# Design review: a minibinder for 2-C-methyl-D-erythritol 4-phosphate cytidylyltransferase

The starting design was an 86-residue helical minibinder set against 2-C-methyl-D-erythritol 4-phosphate cytidylyltransferase from Bacillota. All structures and outcomes here are computed predictions, untested by experiment.

Target sequence, possibly a single domain: MFVRAVKNNKGKKDTYFCSLVESYRDESGVPRHRVLINFGQVDKDAVPYLKAAFAKKKPRLVYDDE

Starting binder: PNKKKKGRLAAILFFMALRAMGMGDRGLEMVRRAARRAGNMDLARAVERFKHSEQYRQASRVAERLSPDEAERIGRIAMQMVREMQ

Structure prediction before any mutation:
Amino acid sequence: MFVRAVKNNKGKKDTYFCSLVESYRDESGVPRHRVLINFGQVDKDAVPYLKAAFAKKKPRLVYDDE
Amino acid sequence: PNKKKKGRLAAILFFMALRAMGMGDRGLEMVRRAARRAGNMDLARAVERFKHSEQYRQASRVAERLSPDEAERIGRIAMQMVREMQ
């Protein structure tokens, strides 16, 4: 599962529509996506937090000294 | 305005983390009480509306699928969001 964020170009500045999405295969074996949680419209500052909350373990730069 | 939206998201994440750890709906009540104590009545009212929303049902179903490690990470992110609201 992962967070999808789509920039809102018509509404408030610096806002996104965010949802938690998962991939699955339908009855015919075709890969599809479904929305697990619709977070709705969020400020851009919230997007990294949502993505981090549901991120799979991934390689990242490690700057632990700060 | 921005505090309200971040607070709502943080509350959702806290709810999911606590539910995944077996706390049921007590976590959502803890968030509501904390908001009232801080004088954030808009957040407290939003928590009450959330309990009756499709978003609550969606978040509940996802929380039941979370591993302990995922729940802990989500809780940490929620704490960071609250801190940023300062």

On binder helix 1, Leu9, Leu13 and Met16 covered a hydrophobic patch formed by target Ile37, Phe39, Val42 and Phe54. On helix 4, Gln55 and Gln58 hydrogen-bonded to the backbone of target Asn38, while Val62 nestled among target Met1, Leu20, Leu36 and Ile37. Helix 5 laid Ile74, Ile77 and Met81 along the target's helical stretch from Tyr49 to Phe54.

Each variant was made from, and compared with, the best binder up to that point, called the parent sequence.

## The hydrophobic patch and its borders

With R73W installed in helix 5, the design was predicted to be an equivalent binder. Arg73 had hydrogen-bonded to the backbone of target Ala55; tryptophan bonded to that of Ala52 and leaned on target Ala53, Pro59 and Leu61. Binder Leu13 also reached target Ala53, but binder Lys6 lost its salt bridge to target Asp45, perhaps offsetting the gains. The change was not kept.

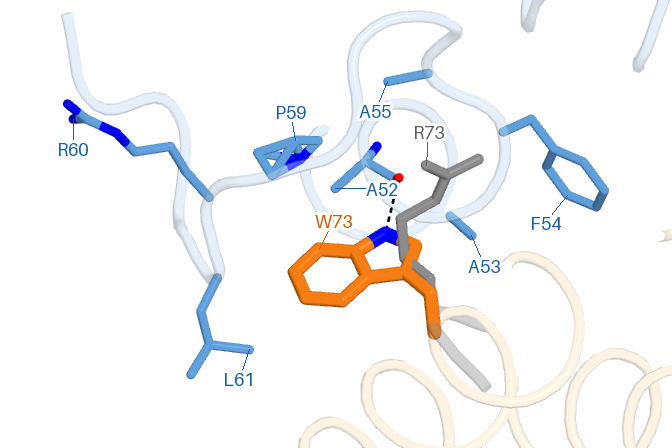
R73W near target Ala52, Ala53, Ala55, Pro59 and Leu61, with the old side chain gray, the new one orange and target residues blue. In every panel, a dashed line is a polar contact in that particular model; the text goes by what most predictions agree on, which may be fewer bonds.

Predicted binding under I12L, in helix 1, was preserved. Isoleucine had only grazed target Phe39, whereas leucine rested against it. The closer fit brought no evident benefit, and Ile12 stayed.

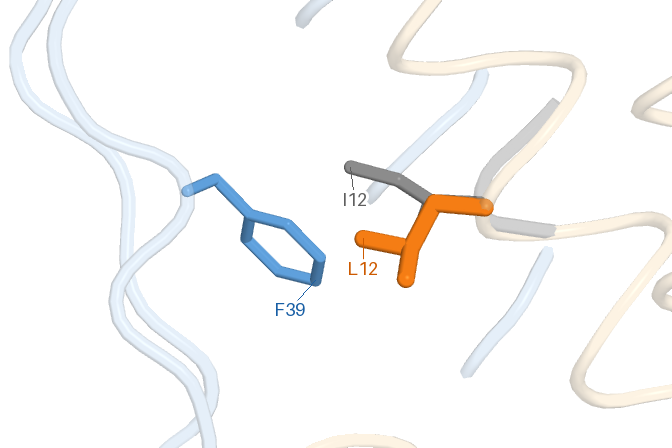
I12L beside target Phe39.

Due to L13T, the modelled interaction was severely undermined. Leu13, on helix 1, had pressed against target Phe54, and with threonine the binder could not be placed reliably. A shorter, polar side chain that favors helices less probably could not support this hydrophobic contact. Leu13 was retained.

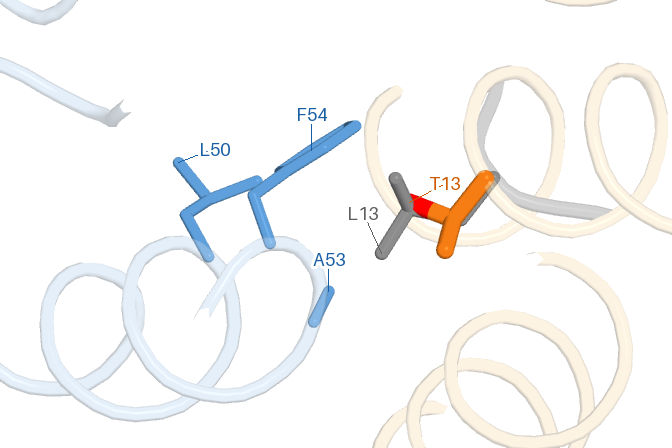
L13T with target Leu50, Ala53 and Phe54.

With K5T, near the start of helix 1, predicted affinity increased. Lys5 had sat close to the like charge of target Lys12; threonine instead met target Val42. Binder Leu9, Ile12 and Leu13 also gained contacts with target Leu50, Phe39 and Ala53, respectively, suggesting that the helix settled better without the repulsion. This variant became the parent sequence.

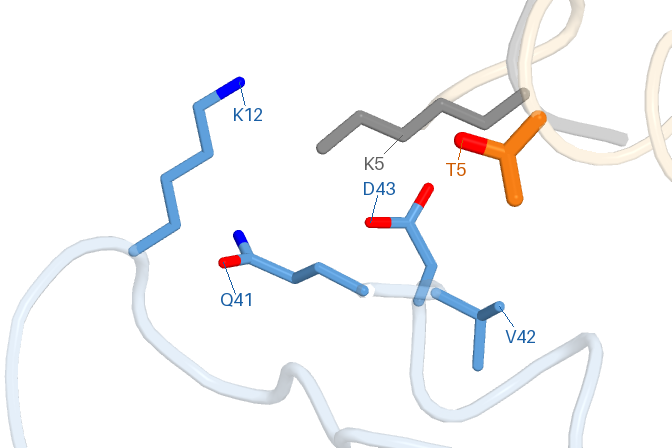
K5T among target Lys12, Gln41, Val42 and Asp43.

## Helix 5 at target Ala53 and Phe54

Under I74W, the computed interface became neither stronger nor weaker. Tryptophan kept isoleucine's contacts with target Ala53 and Phe54 and added a hydrogen bond to the Ala53 backbone. Among other shifts, binder Leu66 replaced Val62 against target Met1. The site apparently had room for a large ring without rewarding it, so Ile74 remained.

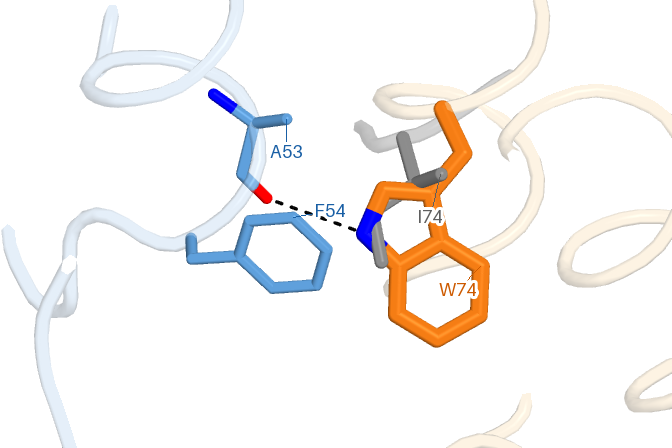
I74W beside target Ala53 and Phe54.

With I74V in place, the design was predicted to be an inferior binder. Valine touched target Ala53 but no longer reached Phe54. Binder Leu13 also lost target Ala53, although binder Gln58 regained target Leu36. Since both isoleucine and tryptophan reached Phe54, valine was probably just too short, and it was set aside.

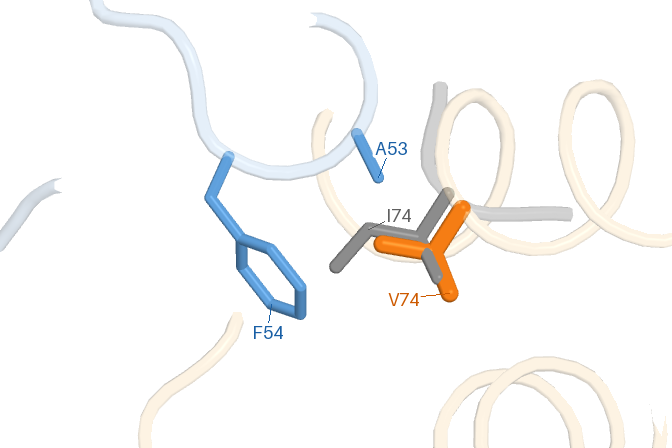
I74V beside target Ala53 and Phe54.

## Helix 4 and the start of helix 1

Binding under S60D, in helix 4, was predicted to improve. Neither serine nor aspartate held a lasting contact with the target, so the contacts do not explain the result. An acidic residue might help balance this arginine-rich binder, but that is conjecture. Asp60 joined Thr5 in the parent sequence.

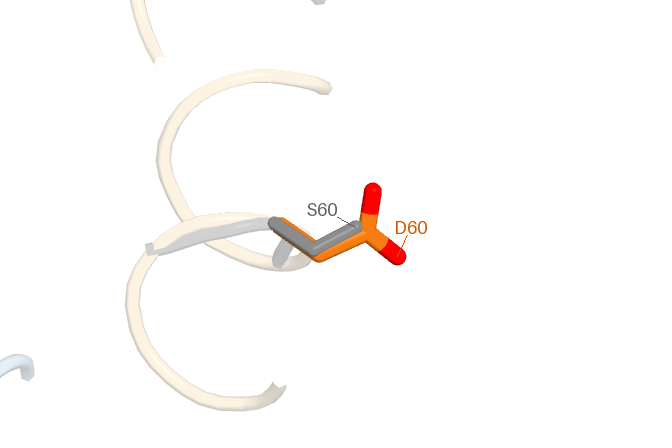
S60D, with no target residue close enough to be drawn.

The reversion T5K weakened the modelled interaction. Lysine gave up threonine's contact with target Val42 and formed a salt bridge with target Asp43, but again lay near target Lys12. The new ion pair apparently did not repay the repulsion and lost packing, and Thr5 was kept.

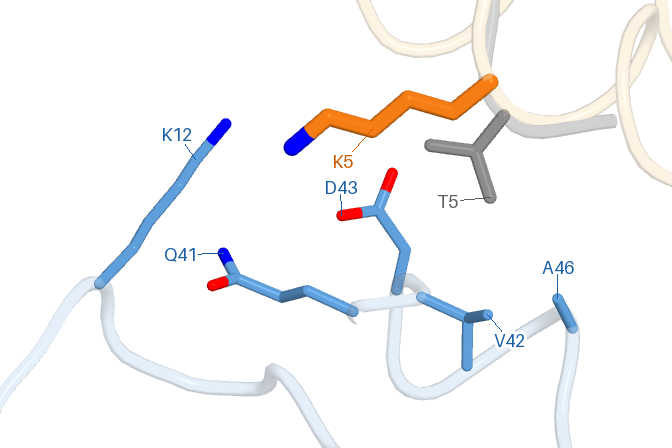
T5K among target Lys12, Val42 and Asp43.

## Helix 5 and the polar rim

With I74D, expected affinity fell sharply. Isoleucine had covered target Ala53 and Phe54, whereas the aspartate variant yielded no dependable bound arrangement. Burying a carboxylate against nonpolar groups strips away its water without supplying a partner, which probably explains why it fared worse than valine had. The change was rejected.

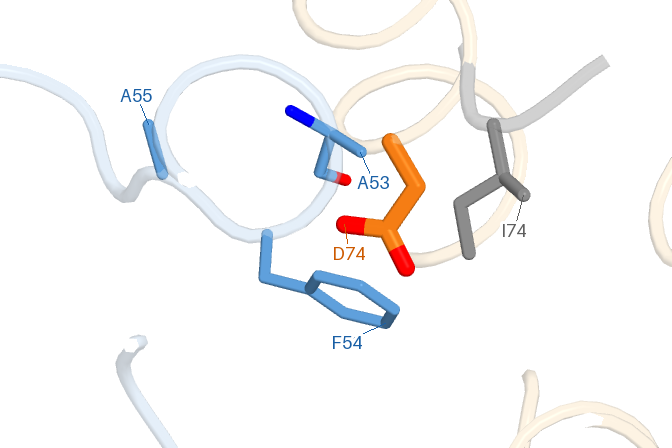
I74D laid onto the parent sequence's pose, near target Ala53, Phe54 and Ala55.

Under R73H, the predicted interface was about as strong as before. In this parent sequence, Arg73 hydrogen-bonded to the backbone of target Ala53 and Ala55. Histidine bonded to that of Ala52 and lay against target Ala53 and Pro59. As with tryptophan, this stretch of backbone seemed to accept different donors. Arg73 stayed.

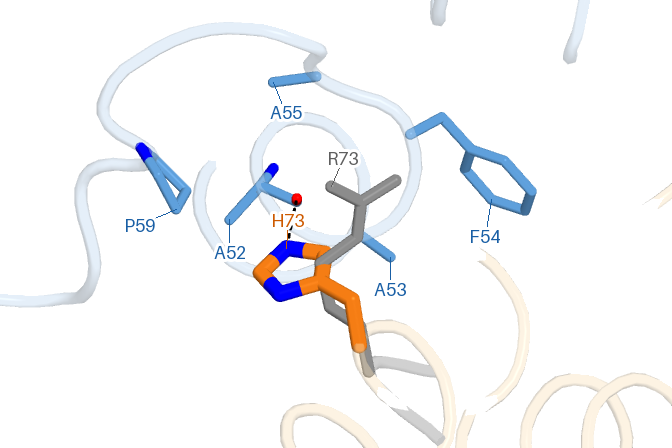
R73H near target Ala52, Ala53, Ala55 and Pro59.

With R8Y in helix 1 and R65G in helix 4, the binder was predicted to be equivalent. Arg8's hydrogen bonds to the backbone of target Phe39 and Gln41 disappeared, as did Arg65's salt bridge to target Glu22, and neither replacement engaged the target consistently. Binder Thr5 also left target Val42, but binder Lys3 settled against target Gln41, Val42 and Asp43, possibly compensating. Neither change was carried forward.

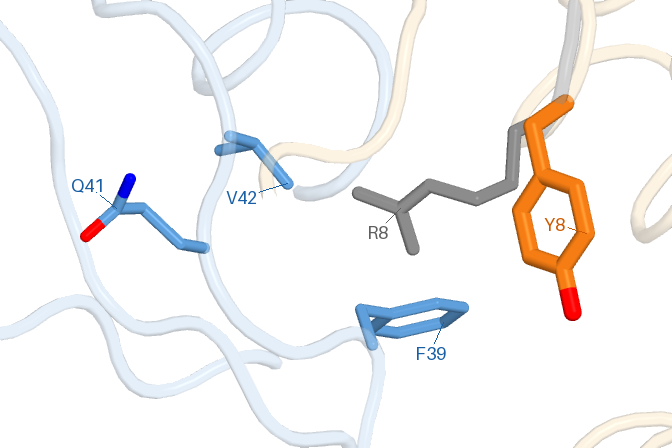
R8Y with target Phe39, Gln41 and Val42.

Due to K6M in helix 1 and R73N in helix 5, the modelled interaction was reinforced. Methionine traded Lys6's salt bridge with target Asp45 for nonpolar contact with target Ala46 and Tyr49. Asparagine hydrogen-bonded to the backbone of target Ala52 and Ala53, where arginine had engaged Ala53 and Ala55. Wider hydrophobic coverage and a less flexible donor could both have helped, but neither change was tried alone. Both entered the parent sequence.

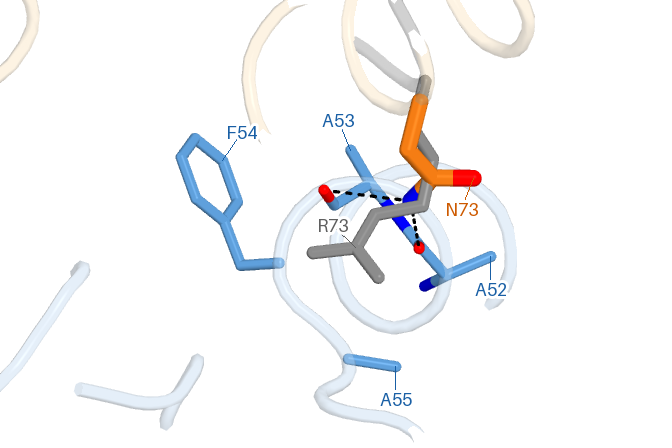
R73N alongside target Ala52, Ala53, Phe54 and Ala55.

## Along the target's strands

With N2S, in the binder's opening loop, predicted affinity stayed put. Asparagine had only brushed target Asp43, while Ser2 hydrogen-bonded to it through its own backbone. Such a bond near a chain end may be worth little in competition with water. Asn2 remained.

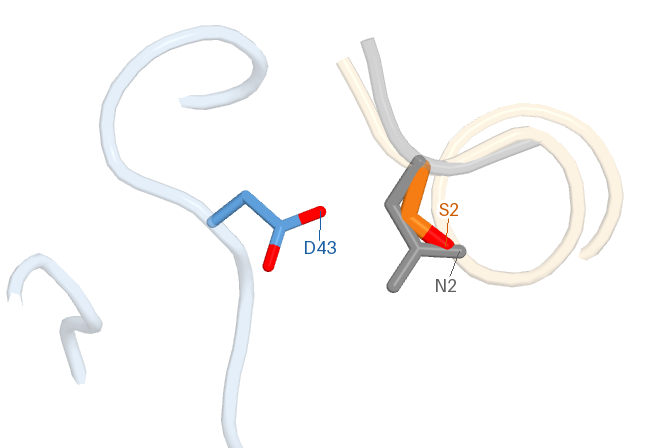
N2S beside target Asp43.

Under T5K and Q58E together, the computed interface became weaker. On helix 4, Glu58 preserved glutamine's contact with target Ile37 and its bond to the Asn38 backbone. Lys5 exchanged target Val42 for packing and a salt bridge with Asp43, again near target Lys12, and binder Leu13 lost target Ala53. T5K had been unfavorable alone and was the likelier cause, though a contribution from Q58E could not be excluded. Both were dropped.

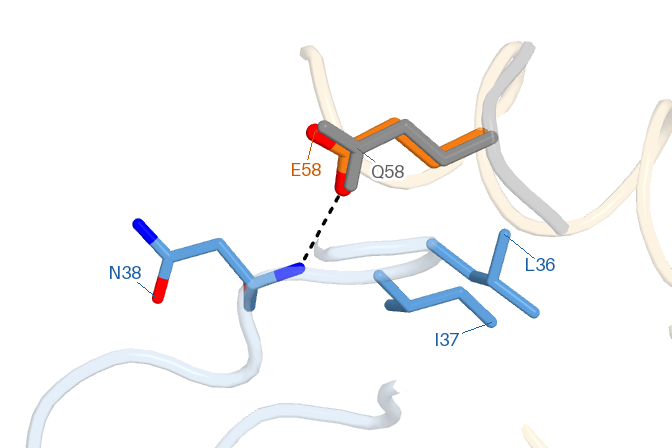
Q58E with target Leu36, Ile37 and Asn38.

## The end of helix 5 and the supporting helices

With I77T installed, the design was predicted to bind about equally well. Threonine retained isoleucine's contacts with target Tyr49 and Ala53 but lost Ala52, while binder Asn2 picked up target Asp43. This position seemed much more tolerant of threonine than binder position 13. The parent sequence kept Ile77.

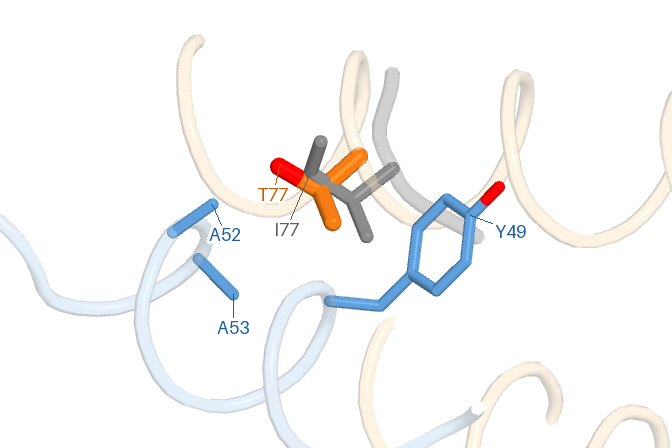
I77T near target Tyr49, Ala52 and Ala53.

Modelled binding under A38S in helix 2 and V47I in helix 3 was preserved. Neither position made a persistent target contact before or after, consistent with modest changes outside the binding face. Neither was adopted.

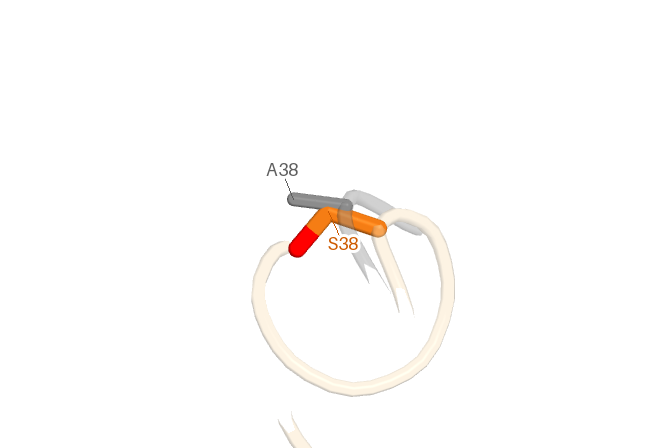
A38S, with no target residue near enough to be drawn.

E84A, at the end of helix 5, left the predicted interaction undisturbed. Glutamate had rested against target Tyr49, which alanine scarcely reached. Binder Met6, Ile77 and Met81 also covered that ring, perhaps making the contact dispensable. Glu84 was left in place.

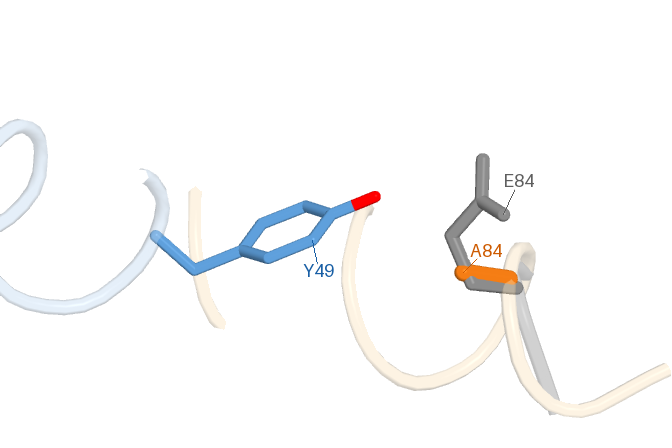
E84A beside target Tyr49.

## The whole interface

The best design carried K5T, K6M, S60D and R73N. Its interface was modelled with confidence, and it was predicted to bind far better than the starting design.

Final binder: PNKKTMGRLAAILFFMALRAMGMGDRGLEMVRRAARRAGNMDLARAVERFKHSEQYRQADRVAERLSPDEAENIGRIAMQMVREMQ

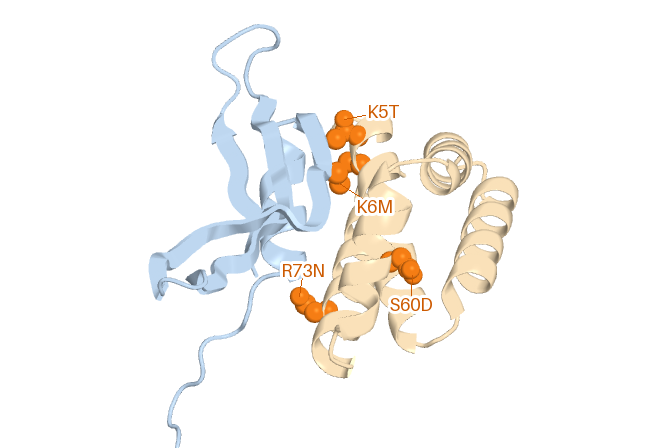
The final complex, with the target pale blue, the binder pale orange and side chains that differ from the start as orange spheres.

Above all, the predictions favored hydrophobic cover over target Ala53 and Phe54, supplied by binder Leu13 and Ile74. Position 74 appeared to need a nonpolar side chain long enough to reach Phe54, with isoleucine or tryptophan serving. Binder Leu9, Met16, Val62 and Met81 extended the nonpolar face, and Gln55 bonded to the target backbone, but these were never varied.

At the rim, the predictions favored a small, neutral threonine at binder position 5, and methionine at 6 together with asparagine, a hydrogen-bond donor to the target backbone, at 73. They also favored Asp60, for reasons the contacts did not reveal. Binder positions 2, 12, 77 and 84 tolerated the changes tried, as did the pairs 8 and 65, and 38 and 47. The choices to avoid, by these predictions, were lysine at 5 near target Lys12, valine at 74 and, most of all, threonine at 13 or aspartate at 74.